Mutating an antibody Fv against a Silvimonas cupredoxin domain-containing protein

The target is a cupredoxin domain-containing protein from Silvimonas.

Target sequence: MRKHLLALALASAALTATAWAEEPYEIKIEFKDGKASPTELVVPTGKKIRVVVSNTGSQAVEFESTQLRKEKVLGPGVTSSVILAPLSAGEYTWFDDFHQTTAKGKIIAK

Starting heavy and light chains, each numbered sequentially: VH: EVQLQQSGAELVRPGASVKLSCTASGFTGAHLYIHWVKQRPEQGLEWIGRIVVEFGAARYAPKFQDKATITADTSSNTAYLQLSSLTSEDTAVYYCTRRIEGLISGLDYWGQGTTLTVSS VL: DIQMTQTTSSLSASLGDRVTISCRASQDSYKDLNWYQQKPDGTVKLLIYYASSLASGVPSRFSGSGSGTDYSLTISNLEQEDIATYFCQQKDSSPVTFGGGTKLEIK

This is the structural model for those sequences.
Amino acid sequence: MRKHLLALALASAALTATAWAEEPYEIKIEFKDGKASPTELVVPTGKKIRVVVSNTGSQAVEFESTQLRKEKVLGPGVTSSVILAPLSAGEYTWFDDFHQTTAKGKIIAK
Amino acid sequence: EVQLQQSGAELVRPGASVKLSCTASGFTGAHLYIHWVKQRPEQGLEWIGRIVVEFGAARYAPKFQDKATITADTSSNTAYLQLSSLTSEDTAVYYCTRRIEGLISGLDYWGQGTTLTVSS
Amino acid sequence: DIQMTQTTSSLSASLGDRVTISCRASQDSYKDLNWYQQKPDGTVKLLIYYASSLASGVPSRFSGSGSGTDYSLTISNLEQEDIATYFCQQKDSSPVTFGGGTKLEIK
């Protein structure tokens, strides 16, 4: 009797634990007046990714990635984010469309 | 219900400037991008640039950097294309077209086009 | 800048035919490629976005395919209303470039 009650309690706890939502893996990119920091970011495969993008400069910024199919325009002083579906292993380039040659980088999924 | 209404045809002399307009209506949602496209007779489509209307932030094709100025009035959802130092090479139909931020839907609505004739 | 090449500038076909229009990008476009139809009256419409997705209200006889640098637009069961010039276009938010166009005529 007591062993069966403990087994049921453990099974209930396991079911509630498996129902716990997994939070996205978070990375941050700062754009400032034609520069981006950091320029390389490593993320796990198989998890949703939250990319927090901040414009700390005085000019408009457009975070963009053709490979990720994402873009986000940011006015001066704005912080926002984009959500990525789980990535396969590889490198995914991104850039500020207003400063393509100087404000760019990649996300490395592994 | 989404419409892009462009200003009427223009006949101007070489060396002048002109300002064309494009008003978006029926739009709802995220940031509005207005793009400008040039088409000369017997030629293809050339992208001039675009503006994010809310921020007044414009970007230009290198070829048009010194020819075109794109501005916007957010209160009326109107974008403007100003062309300076006009020559016969500027004789064309000019289209405005729109895109909504974050949608991978291409340029999904086009204005009717504005004919500009530069005649000496 | 990415150059878009449509090597066929004009094309003649019969009603009911299947035609394919090609577009090549100078570098990998990651399927970020669109197709537009310009009617003789100057009206421009989006047909295909993201290489193969059909735009709203476009007949299912239009389809797109491709990846990397090579893309195509296919029109099956050609109809009289398909008389137009067709343009490919890459990247709608970076230096946007269009192909030179392919003029389709019905013989």

All structures and binding outcomes here are computed predictions, not measurements.

Round 1 introduces heavy Y33F, R99K and I104L into the starting design, with little net change in predicted binding. Heavy Phe33 lacks the tyrosine's hydrogen bond to target Glu62, but still lies against that residue and also reaches Val73. Heavy Lys99 preserves the salt bridge to target Glu71, and heavy Leu104 rests on target Arg69 as the isoleucine does. Each residue keeps its general character, which may explain the tie. The starting design remains the running best.

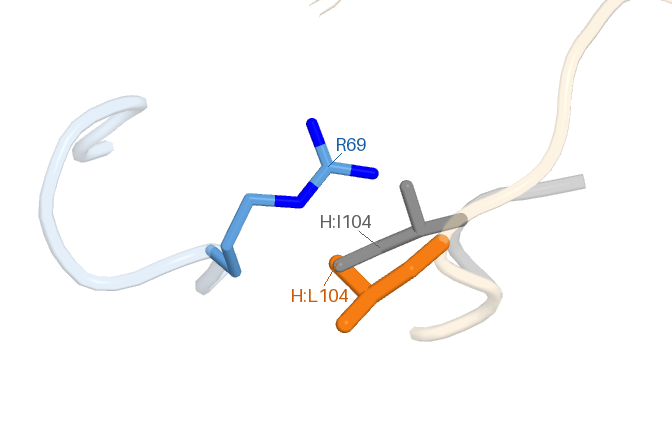
Heavy I104L beside target Arg69, with the old side chain in gray, the new one in orange and the target in blue. These views use one predicted model apiece and draw its polar contacts as dashes; only those that persist from model to model count as bonds in the text.

In round 2, heavy L103R and I104E with light D32Y are predicted to strengthen binding. Heavy Leu103 has no consistent partner, whereas the arginine forms a salt bridge with target Glu64, hydrogen bonds to Thr66 and lies along Arg69, Lys70 and Glu71. Heavy Glu104 turns a simple contact with target Arg69 into a salt bridge. Light Tyr32 keeps the contact with target Thr66 and adds a hydrogen bond to its backbone. Better charge matching plausibly contributes, though no mutation is tested alone. All three are carried forward.

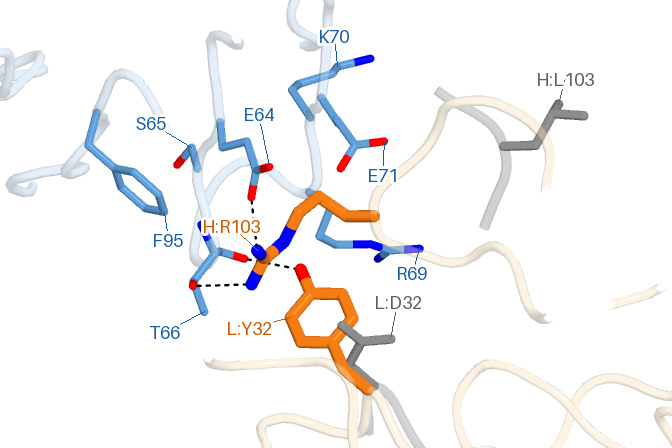
Heavy L103R and light D32Y near target Glu64, Thr66 and Arg69, with the old binder laid onto the new pose.

Against the new running best, round 3's heavy Y33A and E101P with light Y30F likely lose heavily on binding. The variant cannot be placed reliably on the target, so only the old contacts offer clues. Heavy Tyr33 touches target Glu62, and light Tyr30 touches target Thr66. Heavy Glu101 forms a salt bridge with target Lys72 and a hydrogen bond to the Val73 backbone. Proline removes that charge and constrains the CDR-H3 loop, making it a reasonable suspect.

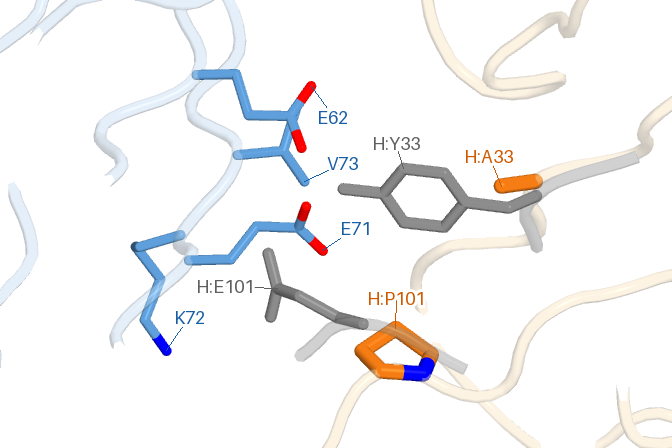
Heavy E101P and Y33A near target Glu62, Lys72 and Val73, with the variant laid onto the earlier design's pose.

With heavy H31F, Y33L and R99E in round 4, affinity probably sinks far below the running best, and no dependable complex emerges. Heavy His31 and Tyr33 originally touch target Val73 and Glu62, respectively, and both replacements are nonpolar. The more obvious conflict is at heavy position 99, where an acid replaces the arginine paired with target Glu71 and would be expected to repel it.

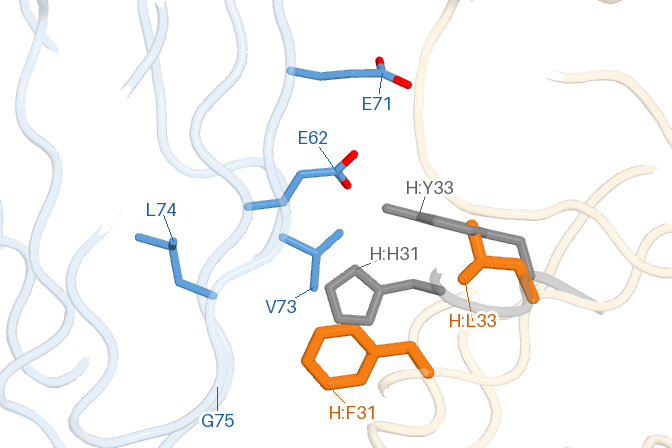
Heavy H31F and Y33L near target Glu62, Glu71 and Val73.

Round 5's heavy R50D, V52P and R59I are thought to leave the binder much less able to bind, with its position on the target uncertain. In the running best, heavy Arg50 forms salt bridges with target Glu62 and Asp97. Heavy Arg59 also pairs with Asp97, hydrogen bonds to its backbone and touches Phe98. Removing both positive charges and adding an acid probably suits this acidic patch poorly. Proline may also distort CDR-H2 where heavy Val52 sits.

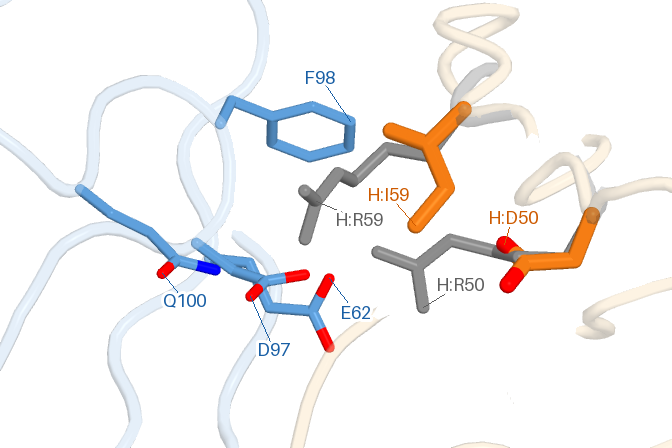
Heavy R59I and R50D near target Glu62, Asp97 and Phe98, with the variant laid onto the earlier design's pose.

In round 6, with heavy Y33L, R99N and G102R, the predicted interaction suffers badly and no trustworthy arrangement is found. Besides shrinking the side chain next to target Glu62, the set alters two partners of target Glu71. Neutral asparagine cannot reproduce heavy Arg99's salt bridge, and a long side chain replaces heavy Gly102, which makes a backbone hydrogen bond there. The new arginine does not rescue the design, perhaps because the loop has little room for it.

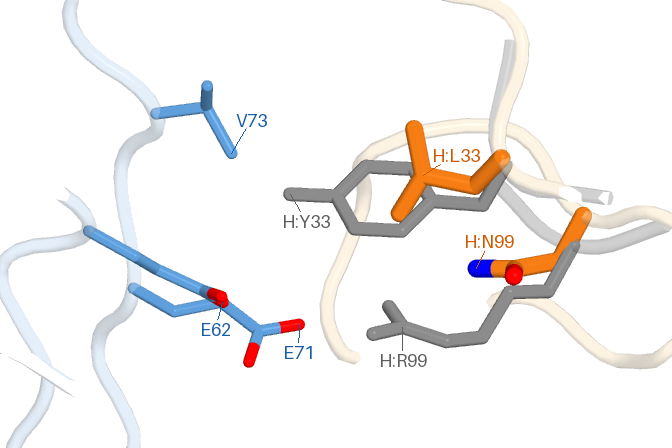
Heavy Y33L and R99N near target Glu62, Glu71 and Val73.

Introduced in round 7, heavy H31L and E101D produce a large predicted loss in binding, again without a reliable structure. Leucine replaces the histidine ring against target Val73. Aspartate keeps heavy Glu101's charge but is one carbon shorter, so it may struggle to reach both target Lys72 and the Val73 backbone. Either mutation could be responsible.

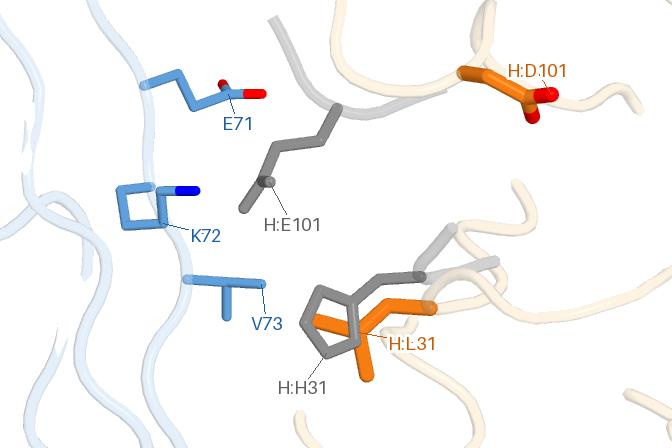
Heavy E101D and H31L near target Glu71, Lys72 and Val73, with the variant laid onto the earlier design's pose.

In round 8, heavy R50W and E104W are predicted to weaken binding. Heavy Trp50 leans on target Phe98 but gives up the salt bridges to Glu62 and Asp97, and heavy Arg59 loses its own bridge to Asp97. Heavy Trp104 lies against target Arg69 and Lys70 without the glutamate's charge pairing. A few contacts appear elsewhere, but aromatic bulk seems a poor exchange for complementary charges. The round 2 design stays the running best.

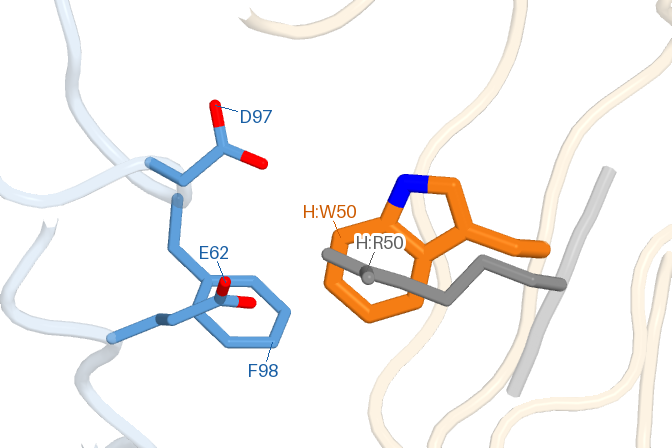
Heavy R50W near target Glu62, Asp97 and Phe98.

Round 9's heavy F55L, G102S and R103Y likely lose to the running best on binding. Heavy Leu55 retains the phenylalanine's contacts with target Val73 and Gly75 but not Ala60 or Leu74. Heavy Ser102 only grazes target Glu71, and the backbone hydrogen bond disappears. Heavy Tyr103 fills much the same site as the arginine and hydrogen bonds to target Glu64 and Thr66, but forms no salt bridge. The weakened polar contacts in CDR-H3 are a plausible cause.

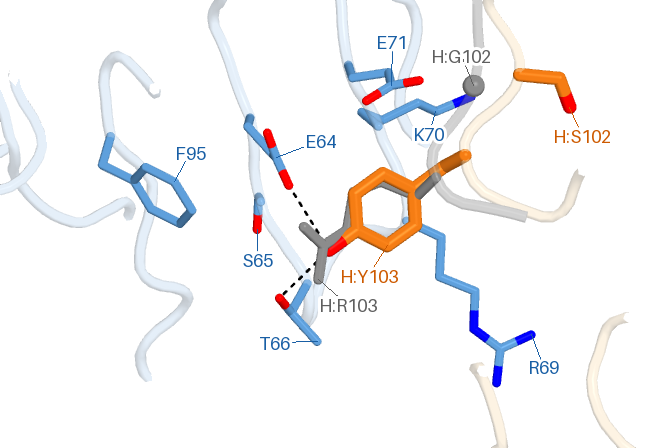
Heavy R103Y and G102S near target Glu64, Thr66 and Glu71.

The affinity of round 10's variant, heavy R99E with light Y30W and Y50W, probably falls far below the running best, and its placement is unresolved. As in round 4, an acid replaces the positive partner of target Glu71. The tryptophans also add bulk where light Tyr30 touches target Thr66 and where light Tyr50 lies against and hydrogen bonds to target Arg69. A second large loss with R99E strengthens the suspicion of charge repulsion without isolating it.

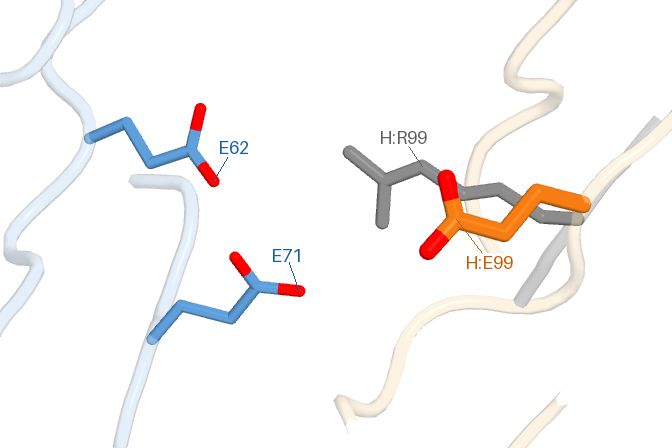
Heavy R99E near target Glu62 and Glu71.

Heavy E101R and G102L, in round 11, are thought to leave the binder far less able to bind. No credible complex is available to inspect. Arginine would put a positive charge beside target Lys72, the glutamate's salt bridge partner. Leucine may crowd the spot where heavy Gly102 brings the backbone close to target Glu71.

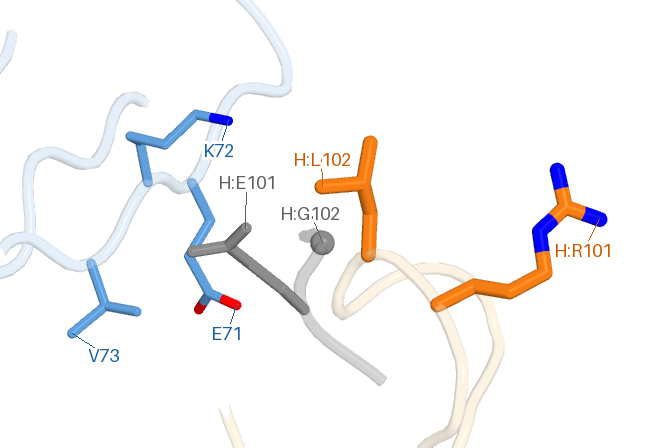
Heavy E101R and G102L near target Glu71, Lys72 and Val73, with the variant laid onto the earlier design's pose.

With heavy H31Y and F55L and light D92G in round 12, the predicted interaction benefits. Heavy Tyr31 takes over the histidine's contact with target Val73. Heavy Leu55 keeps target Ala60 and Gly75 but loses Val73 and Leu74, while light Gly92 gives up the aspartate's hydrogen bond to target Thr66. Heavy Arg103 shifts some contact from target Glu71 to Glu64. These contacts do not explain the gain, although it suggests that F55L is not the main problem in round 9. This variant becomes the running best.

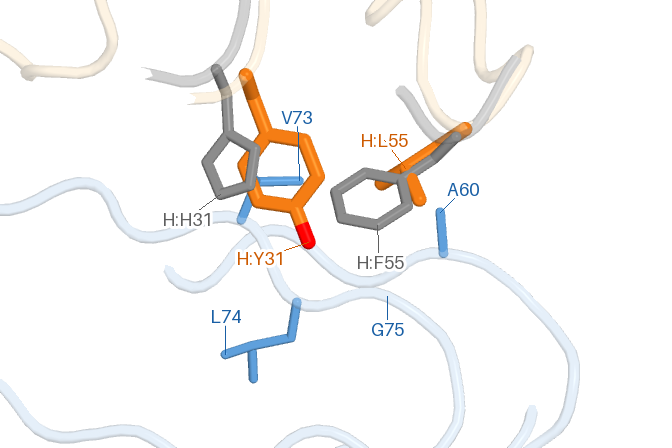
Heavy F55L and H31Y near target Ala60, Val73, Leu74 and Gly75.

Introduced into that design in round 13, heavy Y33L and E54Q produce a predicted gain in binding. Heavy Leu33 loses the tyrosine's hydrogen bond to target Glu62, and neither new residue contacts the target consistently. Instead, heavy Tyr31 gains a hydrogen bond to the target Gly75 backbone, and heavy Val52 and Glu101 settle against target Val73. Heavy Glu101 loses its salt bridge to target Lys72, and heavy Gly102 its hydrogen bond to target Glu71.

The benefit may be indirect, from a small change in fit or one less acid near an acidic patch. It also makes Y33L a less likely cause of the losses in rounds 4 and 6. Both mutations are kept.

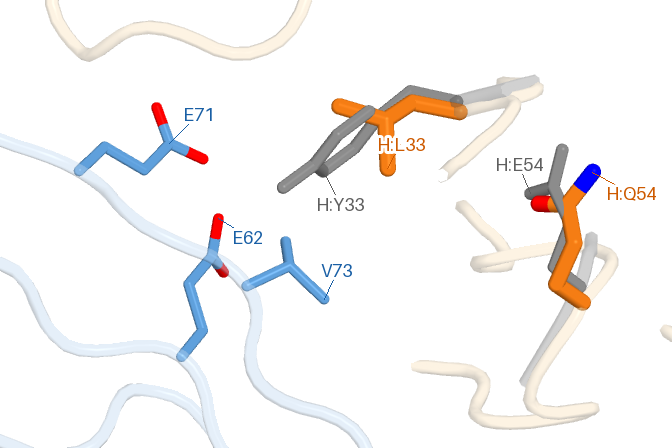
Heavy Y33L and E54Q near target Glu62, Glu71 and Val73.

In round 14, heavy V52I and E104D are predicted to leave binding about the same. Heavy Ile52 keeps the contact with target Val73 and extends to Phe98. Heavy Asp104 preserves the salt bridge to target Arg69, and heavy Gly102 regains its hydrogen bond to target Glu71. Both sites appear to tolerate a small size change that conserves their chemistry. The running best is unchanged.

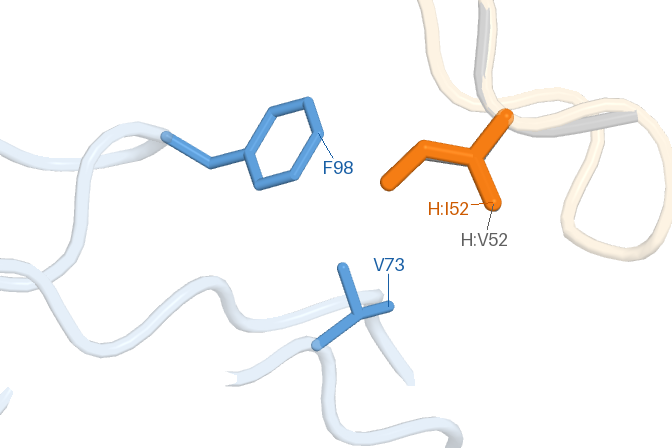
Heavy V52I near target Val73 and Phe98.

Against the running best, round 15's heavy Y31D and R103K with light Y50R likely lose by a wide margin, leaving the binding arrangement uncertain. Aspartate removes heavy Tyr31's ring from target Val73 and probably cannot reach the Gly75 backbone. Lysine keeps heavy Arg103's charge but lacks the branched head that bonds to both target Glu64 and Thr66. Replacing light Tyr50 with arginine would set a like charge against target Arg69. Any of these could contribute.

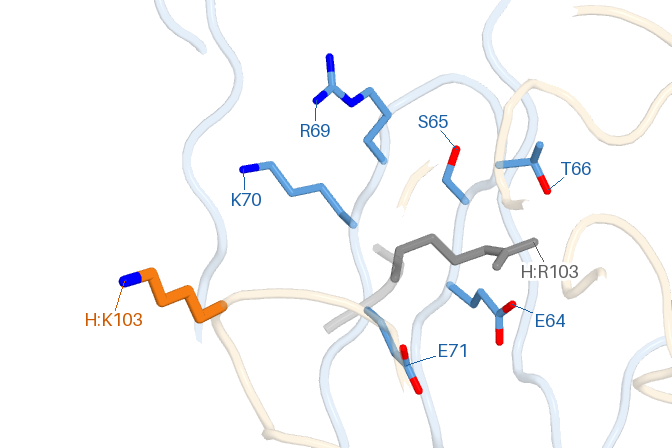
Heavy R103K near target Glu64, Thr66 and Arg69, with the variant laid onto the earlier design's pose.

With heavy E101N and G102V and light Y32L in round 16, affinity probably drops far below the running best, and the complex is not modelled reliably. Asparagine shortens and neutralizes heavy Glu101, which touches target Lys72 and bonds to the Val73 backbone. Valine adds branching at heavy Gly102, which only brushes target Glu71 but may matter for loop shape. Leucine removes the ring and hydroxyl with which light Tyr32 meets target Thr66.

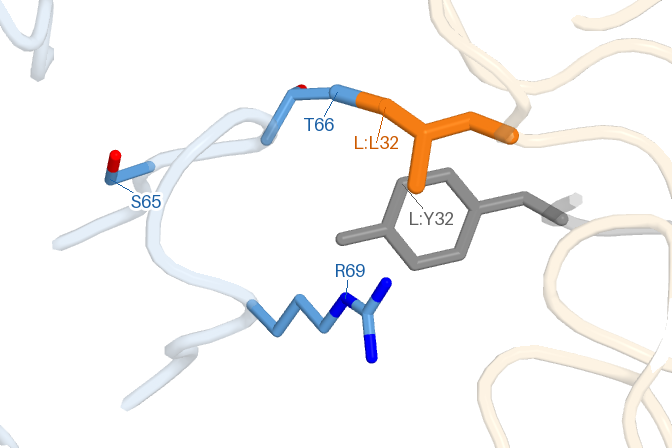
Light Y32L near target Ser65, Thr66 and Arg69.

Round 17's heavy Y31D and G102N with light Y32L are thought to leave the binder much less able to bind, with no dependable placement. Heavy Glu101 is intact this time, but the tyrosines that bond to the target backbone at Gly75 and Thr66 are both gone. Heavy position 102 again acquires a side chain beside target Glu71. The individual effects cannot be separated.

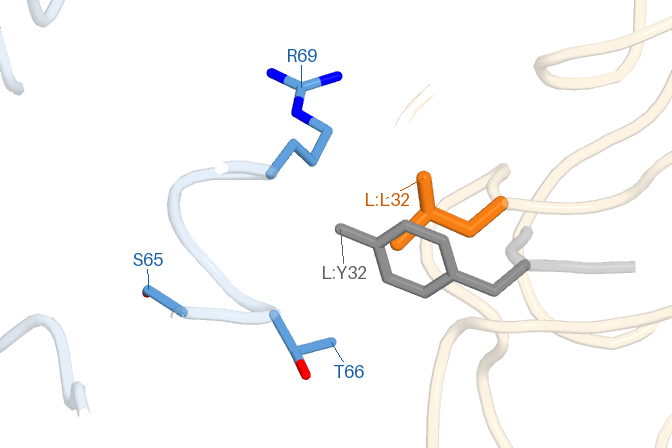
Light Y32L beside target Ser65, Thr66 and Arg69.

The best design overall comes from round 13 and is predicted to bind far better than the start, with a confidently modelled interface. It carries heavy H31Y, Y33L, E54Q, F55L, L103R and I104E, and light D32Y and D92G.

Final sequences: VH: EVQLQQSGAELVRPGASVKLSCTASGFTGAYLLIHWVKQRPEQGLEWIGRIVVQLGAARYAPKFQDKATITADTSSNTAYLQLSSLTSEDTAVYYCTRRIEGRESGLDYWGQGTTLTVSS VL: DIQMTQTTSSLSASLGDRVTISCRASQDSYKYLNWYQQKPDGTVKLLIYYASSLASGVPSRFSGSGSGTDYSLTISNLEQEDIATYFCQQKGSSPVTFGGGTKLEIK

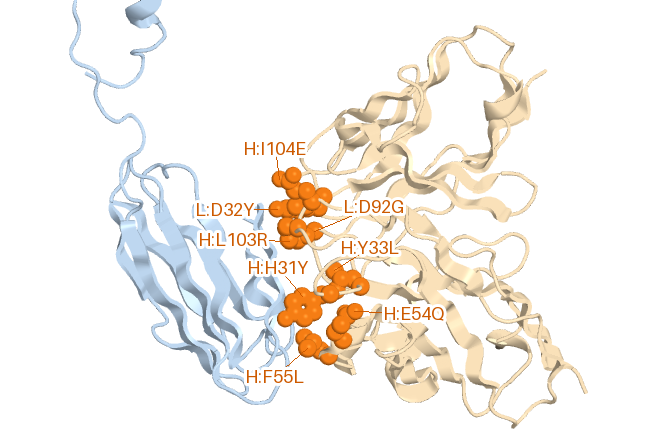
The final complex, with the target in pale blue, the binder in pale orange and side chains that differ from the start as orange spheres.

For this target, the predictions favor matching the charges on its exposed strands and adjoining loop. That means arginine at heavy 50 for target Glu62 and Asp97, at heavy 59 for Asp97, and at heavy 103 for Glu64 and Thr66. Heavy 99 suits arginine or lysine opposite target Glu71, and heavy 104 suits glutamate or aspartate opposite target Arg69. Every variant that replaces heavy Glu101 or Gly102 fares worse, though always alongside other mutations.

Around these charges, the predictions favor tyrosines that combine surface contact with a hydrogen bond: heavy 31 at target Val73 and Gly75, light 32 at Thr66, and light 50 at Arg69. Modest nonpolar side chains at heavy 52, 55 and 57 cover target Val73, Ala60 and Phe98, while heavy 33 needs no direct contact. The predictions argue against reversing paired charges, trading salt bridges for aromatic bulk, and adding side chains or proline at heavy 102 and 101, respectively.